Side-chain replacements in a minibinder against the Rieske protein

The binder covers a surface of the mitochondrial Rieske subunit of the cytochrome b-c1 complex made up of a strand, bearing hydrophobic residues and lysines, and neighbouring loops rich in nonpolar side chains. Every structure and binding outcome described here is computed rather than measured.

Target sequence: MVGSMGLLSAAGAKSTVEAFLSSIAASADVLAMAKVEVKLGAIPEGKNVIIKWQGKPVFIRHRTADEIDEANQVDIKTLRDPQNDIDRVKKPEWLVMLGICTHLGCVPIGEAGDFGGWFCPCHGSHYDISGRIRRGPAPLNLEIPQYEFSDEETLLVG

Starting binder, 94 residues: GEKLPIREIDKLPKPEGVSDEIFDRAKELAVENLRELEEQGYVKFDDAYVDANPELHDPVLQLLVFSKDGELLVFVAINKDTGEVHVKQYPPAQ

In silico complex, binder last:
Amino acid sequence: MVGSMGLLSAAGAKSTVEAFLSSIAASADVLAMAKVEVKLGAIPEGKNVIIKWQGKPVFIRHRTADEIDEANQVDIKTLRDPQNDIDRVKKPEWLVMLGICTHLGCVPIGEAGDFGGWFCPCHGSHYDISGRIRRGPAPLNLEIPQYEFSDEETLLVG
Amino acid sequence: GEKLPIREIDKLPKPEGVSDEIFDRAKELAVENLRELEEQGYVKFDDAYVDANPELHDPVLQLLVFSKDGELLVFVAINKDTGEVHVKQYPPAQ
Repeated sequence: MVGSMGLLSAAGAKSTVEAFLSSIAASADVLAMAKVEVKLGAIPEGKNVIIKWQGKPVFIRHRTADEIDEANQVDIKTLRDPQNDIDRVKKPEWLVMLGICTHLGCVPIGEAGDFGGWFCPCHGSHYDISGRIRRGPAPLNLEIPQYEFSDEETLLVG
Repeated sequence: GEKLPIREIDKLPKPEGVSDEIFDRAKELAVENLRELEEQGYVKFDDAYVDANPELHDPVLQLLVFSKDGELLVFVAINKDTGEVHVKQYPPAQ
């Protein structure tokens, strides 16, 4: 199933990405089939997890207090794509982003680069611990997808 | 179509513009690094899947290996022009 909304044949889907895509038809569930559930308790502090959603990698990091402080101390006037960390997260400890470099679409490597975050090996873009572009050719910060916390231990992406 | 069992990795289509040597090296790195994760007790080799559509973002070939639950386990990137390699293991969250 590719990331086109709408019909992805149910989803039951198609066809057959198996861990998620059993042949389930439920009417509330065009939304349910478009979403991926992540159990936060399985992700210790300081860990990156990468899941696949609609054919795209989604980065989820359980950030440490020091990383949150670092992200909040960056003067946004120095940024190519100015954005406060508080506007990129719903809870400071949980950074959720599409892992798609905004230059030409490569997948960045976590815990790499010169700014404590991600490094794109294709053309050398460096992103900070809030996923903001700090060096290299990428024009924009890593995208924040639609997601929500459905309860204290569960993140829904999509 | 979006993923292929890791034992079928030799059935992956080679992206246009990538030499056999570079593509074979990427596949070798993916398998070797997955075996290391298995040896460390993180995953069973037979429960892993490679992305069925390896991507060339010129000049870098990327090859990604996922668990059956959809977590990334191994990331391979090779610059086809320089031969520079980036490999990273992502042990599953426990």

At the start, binder Gly70 and Leu72 form backbone hydrogen bonds with the target strand at Lys52 and Ile50. Binder His57, Gln62, Phe75 and His86 rest on the target loops around Val107 and Pro121. Each candidate is made from the current lead, initially this starting design, and compared with it.

Can the Ala93Leu variant out-bind the current lead?

Result: No, it is predicted to tie. In a loop at the binder's tail, Ala93 touches target Ala42. Leucine also reaches Ile43, Lys47 and Val49, while binder Glu71 loses its contact with Val49. The wider coverage brings no evident gain, and alanine stays.

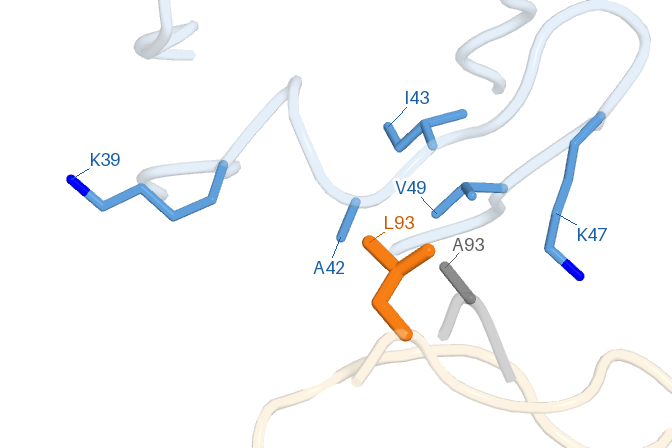
Ala93Leu near target Ala42, Ile43, Lys47 and Val49, with the old side chain in gray, the new one in orange and target residues in blue. The close-ups each come from a single predicted structure, whose polar contacts are dashed; a bond that most other predictions lack is treated as absent in the text.

Does Leu72Phe do anything to binding at all?

Result: Yes, it is predicted to weaken it. Loop residue Leu72 lies against target Ile50 and shares a backbone hydrogen bond with it. The variant cannot be placed reliably on the target, so crowding by the rigid ring is only a possible explanation. Leucine is kept.

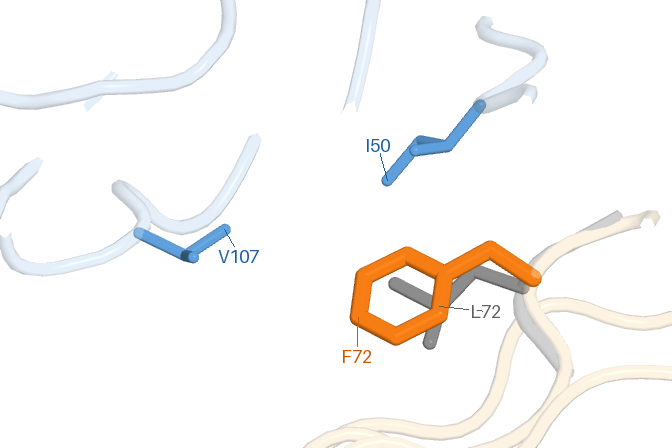
Leu72Phe with target Ile50 and Val107.

Were the binder to carry Gly70Asp, how would it fare against the target?

Result: Likely far better than the current lead, which it replaces. Both residues make the same backbone hydrogen bond from this loop to target Lys52, so the contacts alone do not explain the gain. Aspartate may restrain a loop that glycine leaves flexible, and its negative charge may suit the nearby lysine, although no salt bridge appears between them.

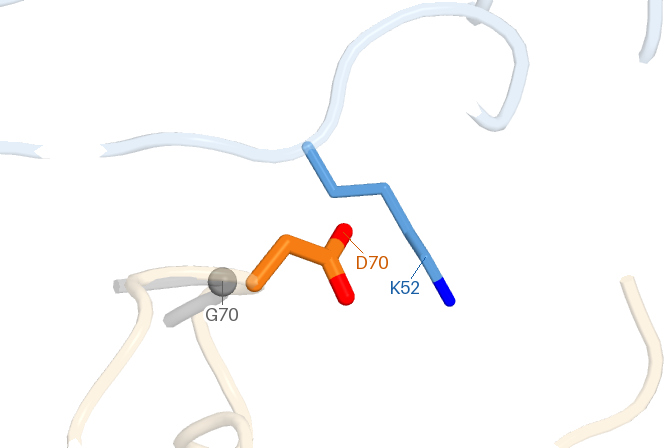
Gly70Asp beside target Lys52.

Would Leu72Val hurt how this binder sticks to the target?

Result: Yes, it is predicted to hurt. Valine preserves both the backbone hydrogen bond and the contact with target Ile50, so no missing interaction accounts for the decline. Being shorter and branched closer to the backbone, it may fit the isoleucine less snugly. The current lead keeps Leu72.

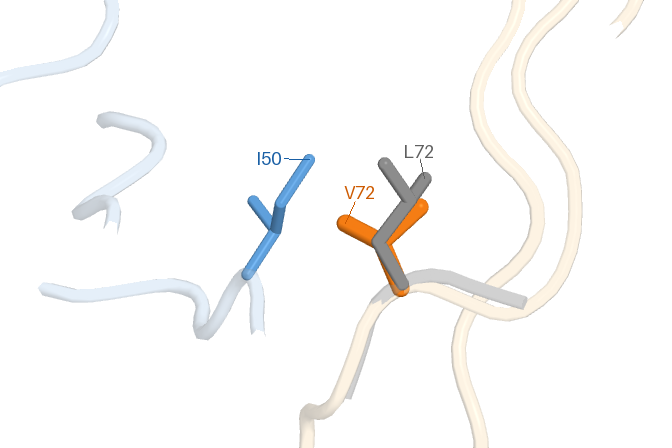
Leu72Val beside target Ile50.

True or false: Tyr49Phe would cost the binder some of its binding.

Result: True, and the predicted loss is large. Tyr49, on the binder's second strand, only grazes target Lys52, and phenylalanine makes no lasting contact. The replacement removes just the hydroxyl, which suggests that a polar group near the lysine matters more than so light a touch implies. Tyrosine stays.

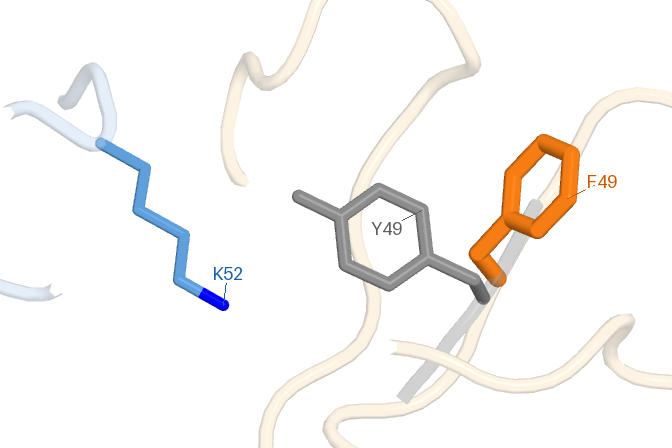
Tyr49Phe near target Lys52.

Can a candidate combining Asp51Val, Glu71Asp, Leu72Ala and Phe75Ile out-bind the current lead?

Result: No, it falls far short in the prediction and is set aside. On the second strand, Val51 gives up the salt bridge to target Lys52. In the loop, Asp71 leaves target Val49 and only brushes Ile50 and Ile51, while Ala72 still holds Ile50. On the fifth strand, Ile75 keeps target Ile109 but loses Val107.

Elsewhere, binder Gln62 loses target Cys106, and new contacts, including a hydrogen bond from binder Tyr49 to Lys52, do not compensate. Lost charge pairing and smaller hydrophobic side chains are plausible causes, but their effects cannot be separated.

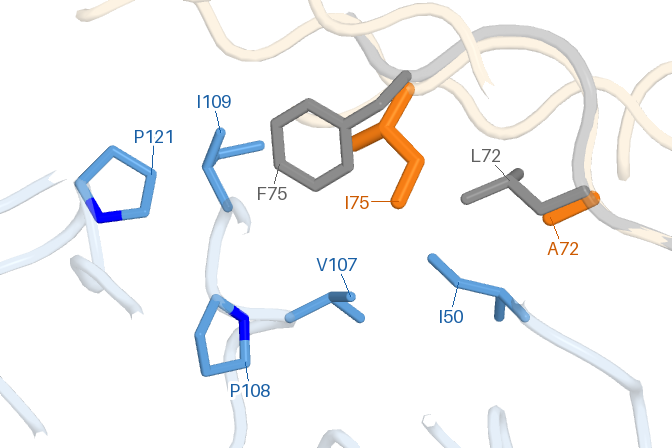
Phe75Ile and Leu72Ala with target Ile50, Val107, Pro108, Ile109 and Pro121.

Does His57Met do anything to binding at all?

Result: Not really, it is predicted to be neutral. From the third strand, either side chain rests on target Gly105 and Cys106. This patch seems to accept a flexible nonpolar chain as readily as a polar ring of similar size. His57 is retained.

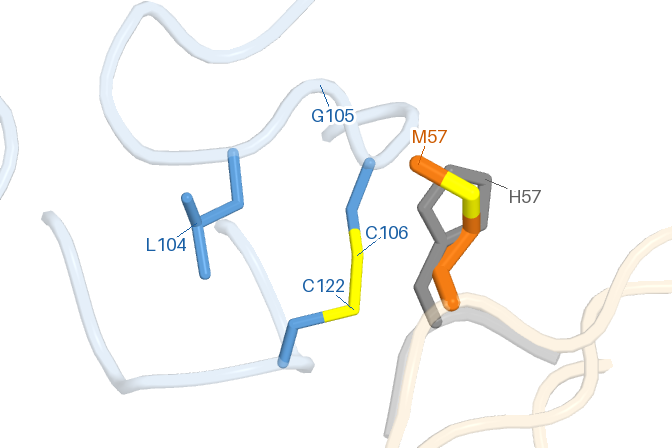
His57Met with target Leu104, Gly105, Cys106 and Cys122.

Were the binder to carry Leu4Ile, how would it fare?

Result: Likely on par with the current lead. Position 4 lies on the first strand, and neither residue has a lasting contact with the target. Exchanging similar hydrophobic side chains outside the interface presumably changes little, and Leu4 stays.

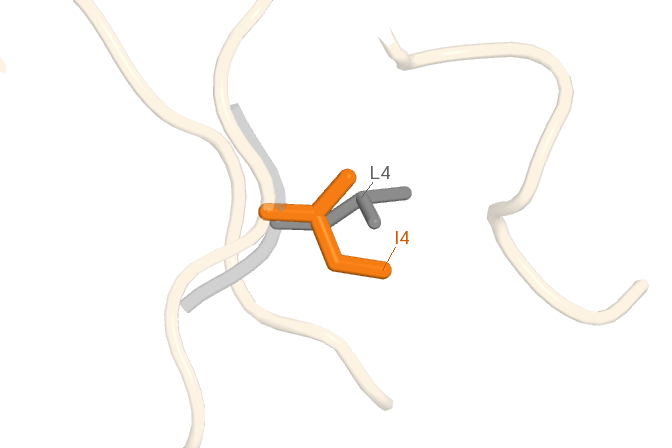
Leu4Ile, with no target residue close enough to be drawn.

Would Glu16Pro, Phe66Tyr, Asp70Gly and Thr82Ser together hurt how the binder sticks?

Result: Yes, they are predicted to hurt badly, and none is kept. Loop positions 16 and 82 do not engage the target before or after. Tyr66, on the fourth strand, lies against target Lys52 as phenylalanine does, and Gly70 retains the backbone hydrogen bond to that lysine. The contacts thus reveal little. Undoing the favorable Gly70Asp is the natural suspect, though the other replacements may contribute.

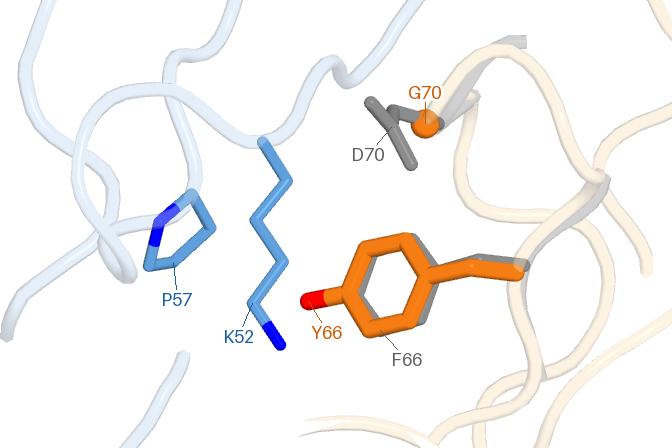
Asp70Gly and Phe66Tyr with target Lys52 and Pro57.

True or false: Pro59Leu would cost the binder some of its binding.

Result: True, binding is expected to drop. In the current lead, loop residue Pro59 sits against target His123, a contact leucine does not maintain. Neighbouring binder Asp58 trades its backbone hydrogen bond to His123 for a different hydrogen bond and some packing. Proline's rigid ring may hold the loop in a shape that suits the histidine, and it stays.

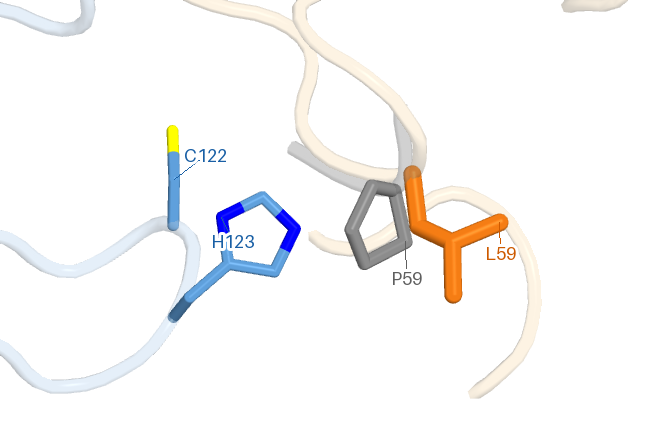
Pro59Leu near target Cys122 and His123.

Can the Phe66Asp variant out-bind the current lead?

Result: No, it is predicted to fall far short. Phe66 lies against target Lys52, whose long hydrocarbon stem can pack well on an aromatic ring. An acid might seem a natural partner for lysine, but aspartate removes that broad surface and also tends to suit strands poorly. Both reasons are tentative, since the variant has no dependable modelled position on the target. Phe66 remains.

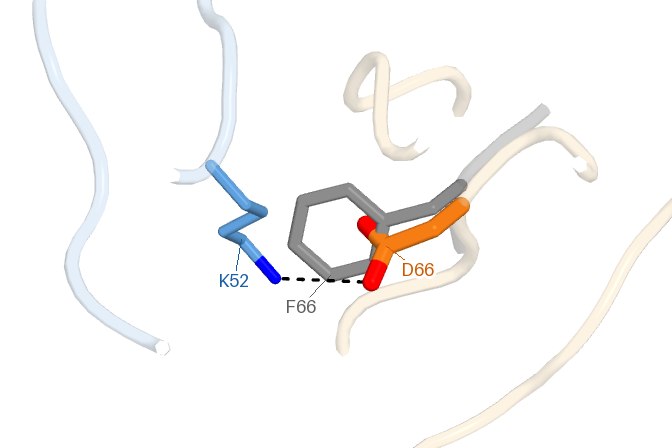
Phe66Asp beside target Lys52.

Does Phe75Tyr do anything to binding at all?

Result: Yes, it greatly strengthens predicted binding, and this candidate becomes the current lead. Tyrosine keeps the ring's contacts with target Val107 and Ile109, adds Pro108 and forms a hydrogen bond to the backbone of Val107. Binder His86 loses its contact with Ile109. The gain probably comes from the hydroxyl satisfying an exposed backbone group while the ring still covers the hydrophobic loop.

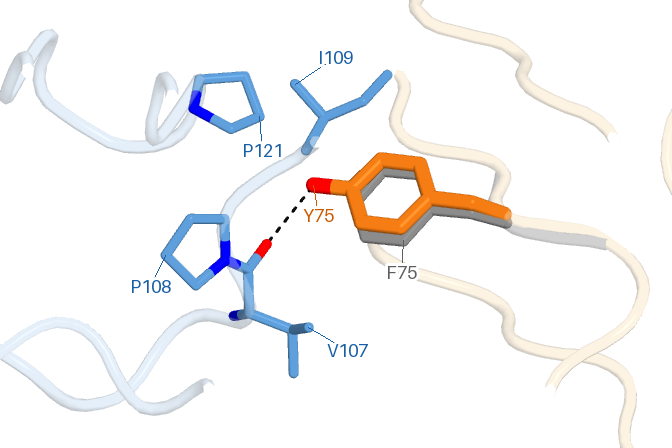
Phe75Tyr with target Val107, Pro108, Ile109 and Pro121.

Were the binder, now with Asp70 and Tyr75, to carry Leu72Phe, how would it fare?

Result: Likely far worse than the current lead. Phe72 keeps the backbone hydrogen bond and packing with target Ile50, but binder Glu71 loses target Val49 and binder Tyr75 loses target Pro108. The bulky ring may be accommodated at its neighbours' expense. Together with the valine result, this suggests that shape matters here as well as hydrophobicity. Leucine is kept.

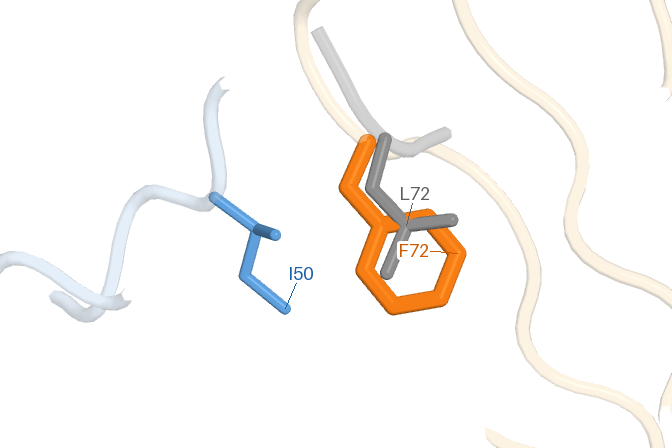
Leu72Phe beside target Ile50.

Would Ala93Pro hurt how this binder sticks to the target?

Result: No, it likely has no real effect. Proline adds target Ile43 and Val49 to the contact with Ala42, while binder Glu71 shifts from target Val49 to Ile51. As with leucine here, extra contact at the tail seems to count for little, and Ala93 stays.

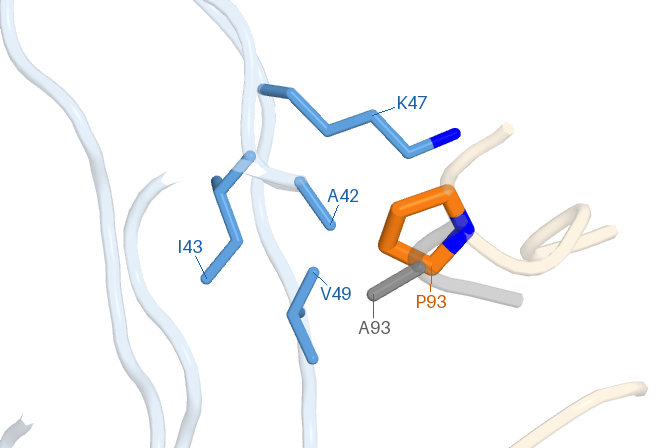
Ala93Pro with target Ala42, Ile43, Lys47 and Val49.

True or false: combining Gln62Val, Phe66Ser, Glu71Asp and Tyr90Phe would cost the binder some binding.

Result: True, a large loss is predicted, and the candidate is dropped. No trustworthy bound arrangement emerges, so only the old contacts offer clues. Gln62, on the fourth strand, touches target Cys106 and Val107 and hydrogen-bonds to the Val107 backbone. Tyr90, on the sixth, touches target Asn48 and Ile50 and hydrogen-bonds to the Gly110 backbone.

Valine and phenylalanine side chains cannot make those bonds. Ser66 also removes the ring beside target Lys52, and Asp71 shortens the side chain that meets target Val49. Any of these could contribute.

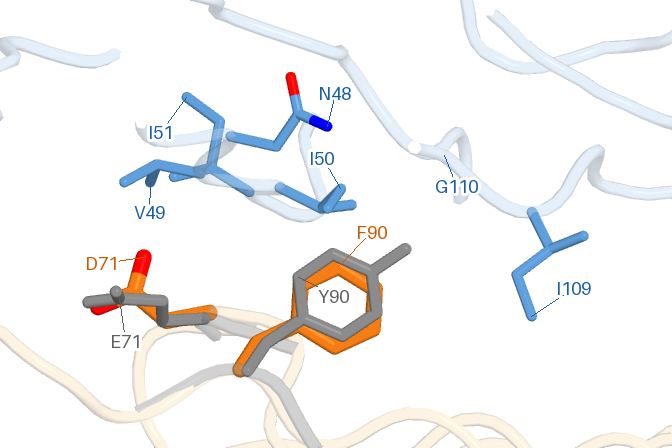
Tyr90Phe and Glu71Asp, laid onto the current lead's pose, with target Asn48, Val49, Ile50, Ile51, Ile109 and Gly110.

Can a candidate with Asp51Glu, Glu71Val, Leu72Met and Pro91Trp out-bind the current lead?

Result: Yes, it is predicted to, and all four replacements are carried forward. Glu51 preserves the salt bridge to target Lys52, and Met72 preserves the backbone hydrogen bond and packing with target Ile50. Val71 only skims target Val49, Ile50 and Ile51, where glutamate rests on Val49.

The contacts change most at loop position 91. Proline has a backbone hydrogen bond to target Lys47, whereas tryptophan lies across Pro44, Lys47 and Val49, hydrogen-bonds to the Ala42 backbone and pairs its own backbone with that of Asn48. Elsewhere, binder Tyr49 gains a hydrogen bond to target Lys52, binder Val60 and Lys88 reach target Pro121 and Gly110 respectively, and binder Leu64 loses target Val107. The large tryptophan ring is an appealing explanation, but no candidate tests it alone.

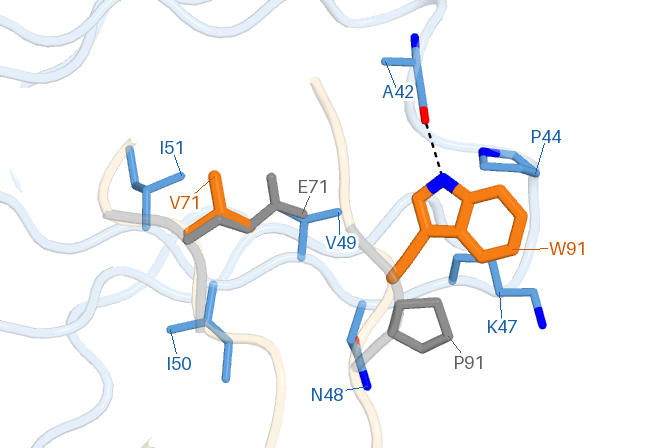
Pro91Trp and Glu71Val with target Ala42, Pro44 and Lys47 through Ile51.

This candidate is the best overall, with a confidently modelled interface and far better predicted binding than the start. It carries Asp51Glu, Gly70Asp, Glu71Val, Leu72Met, Phe75Tyr and Pro91Trp.

Final binder: GEKLPIREIDKLPKPEGVSDEIFDRAKELAVENLRELEEQGYVKFDDAYVEANPELHDPVLQLLVFSKDDVMLVYVAINKDTGEVHVKQYWPAQ

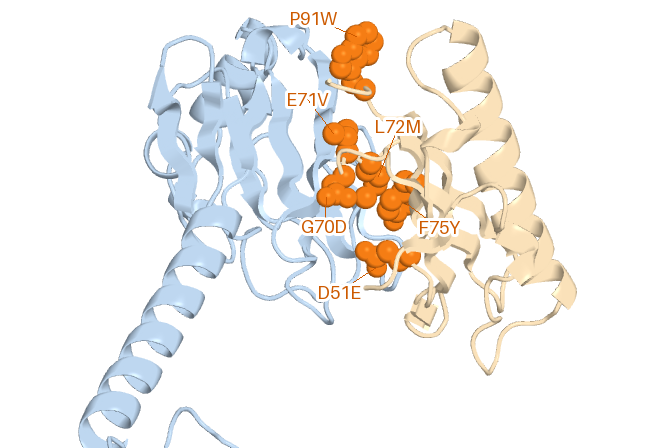
The whole final complex, with the target in pale blue, the binder in pale orange and side chains that differ from the start as orange spheres.

What does this target want from a binder? The predictions favor surrounding target Lys52 with an acid at binder position 51, tyrosine at 49, an aromatic ring at 66 and aspartate at 70. Along target Val107 to Gly110, they favor side chains that both pack and hydrogen-bond to the backbone: binder Tyr75 above all, with Gln62 and Tyr90 less directly supported. Asp70 and Tyr75 are the gains shown by single replacements.

Against target Ile50, the favored designs have a flexible, medium-sized hydrophobic residue at binder position 72, leucine or methionine. Met72, like Trp91 near target Pro44 and Val49, is supported only as part of a combination. The replacements tried at binder positions 4, 57 and 93 make little difference. The predictions argue against phenylalanine or valine at 72, glycine at 70, aspartate at 66, leucine in place of Pro59, and removing the hydroxyl of Tyr49.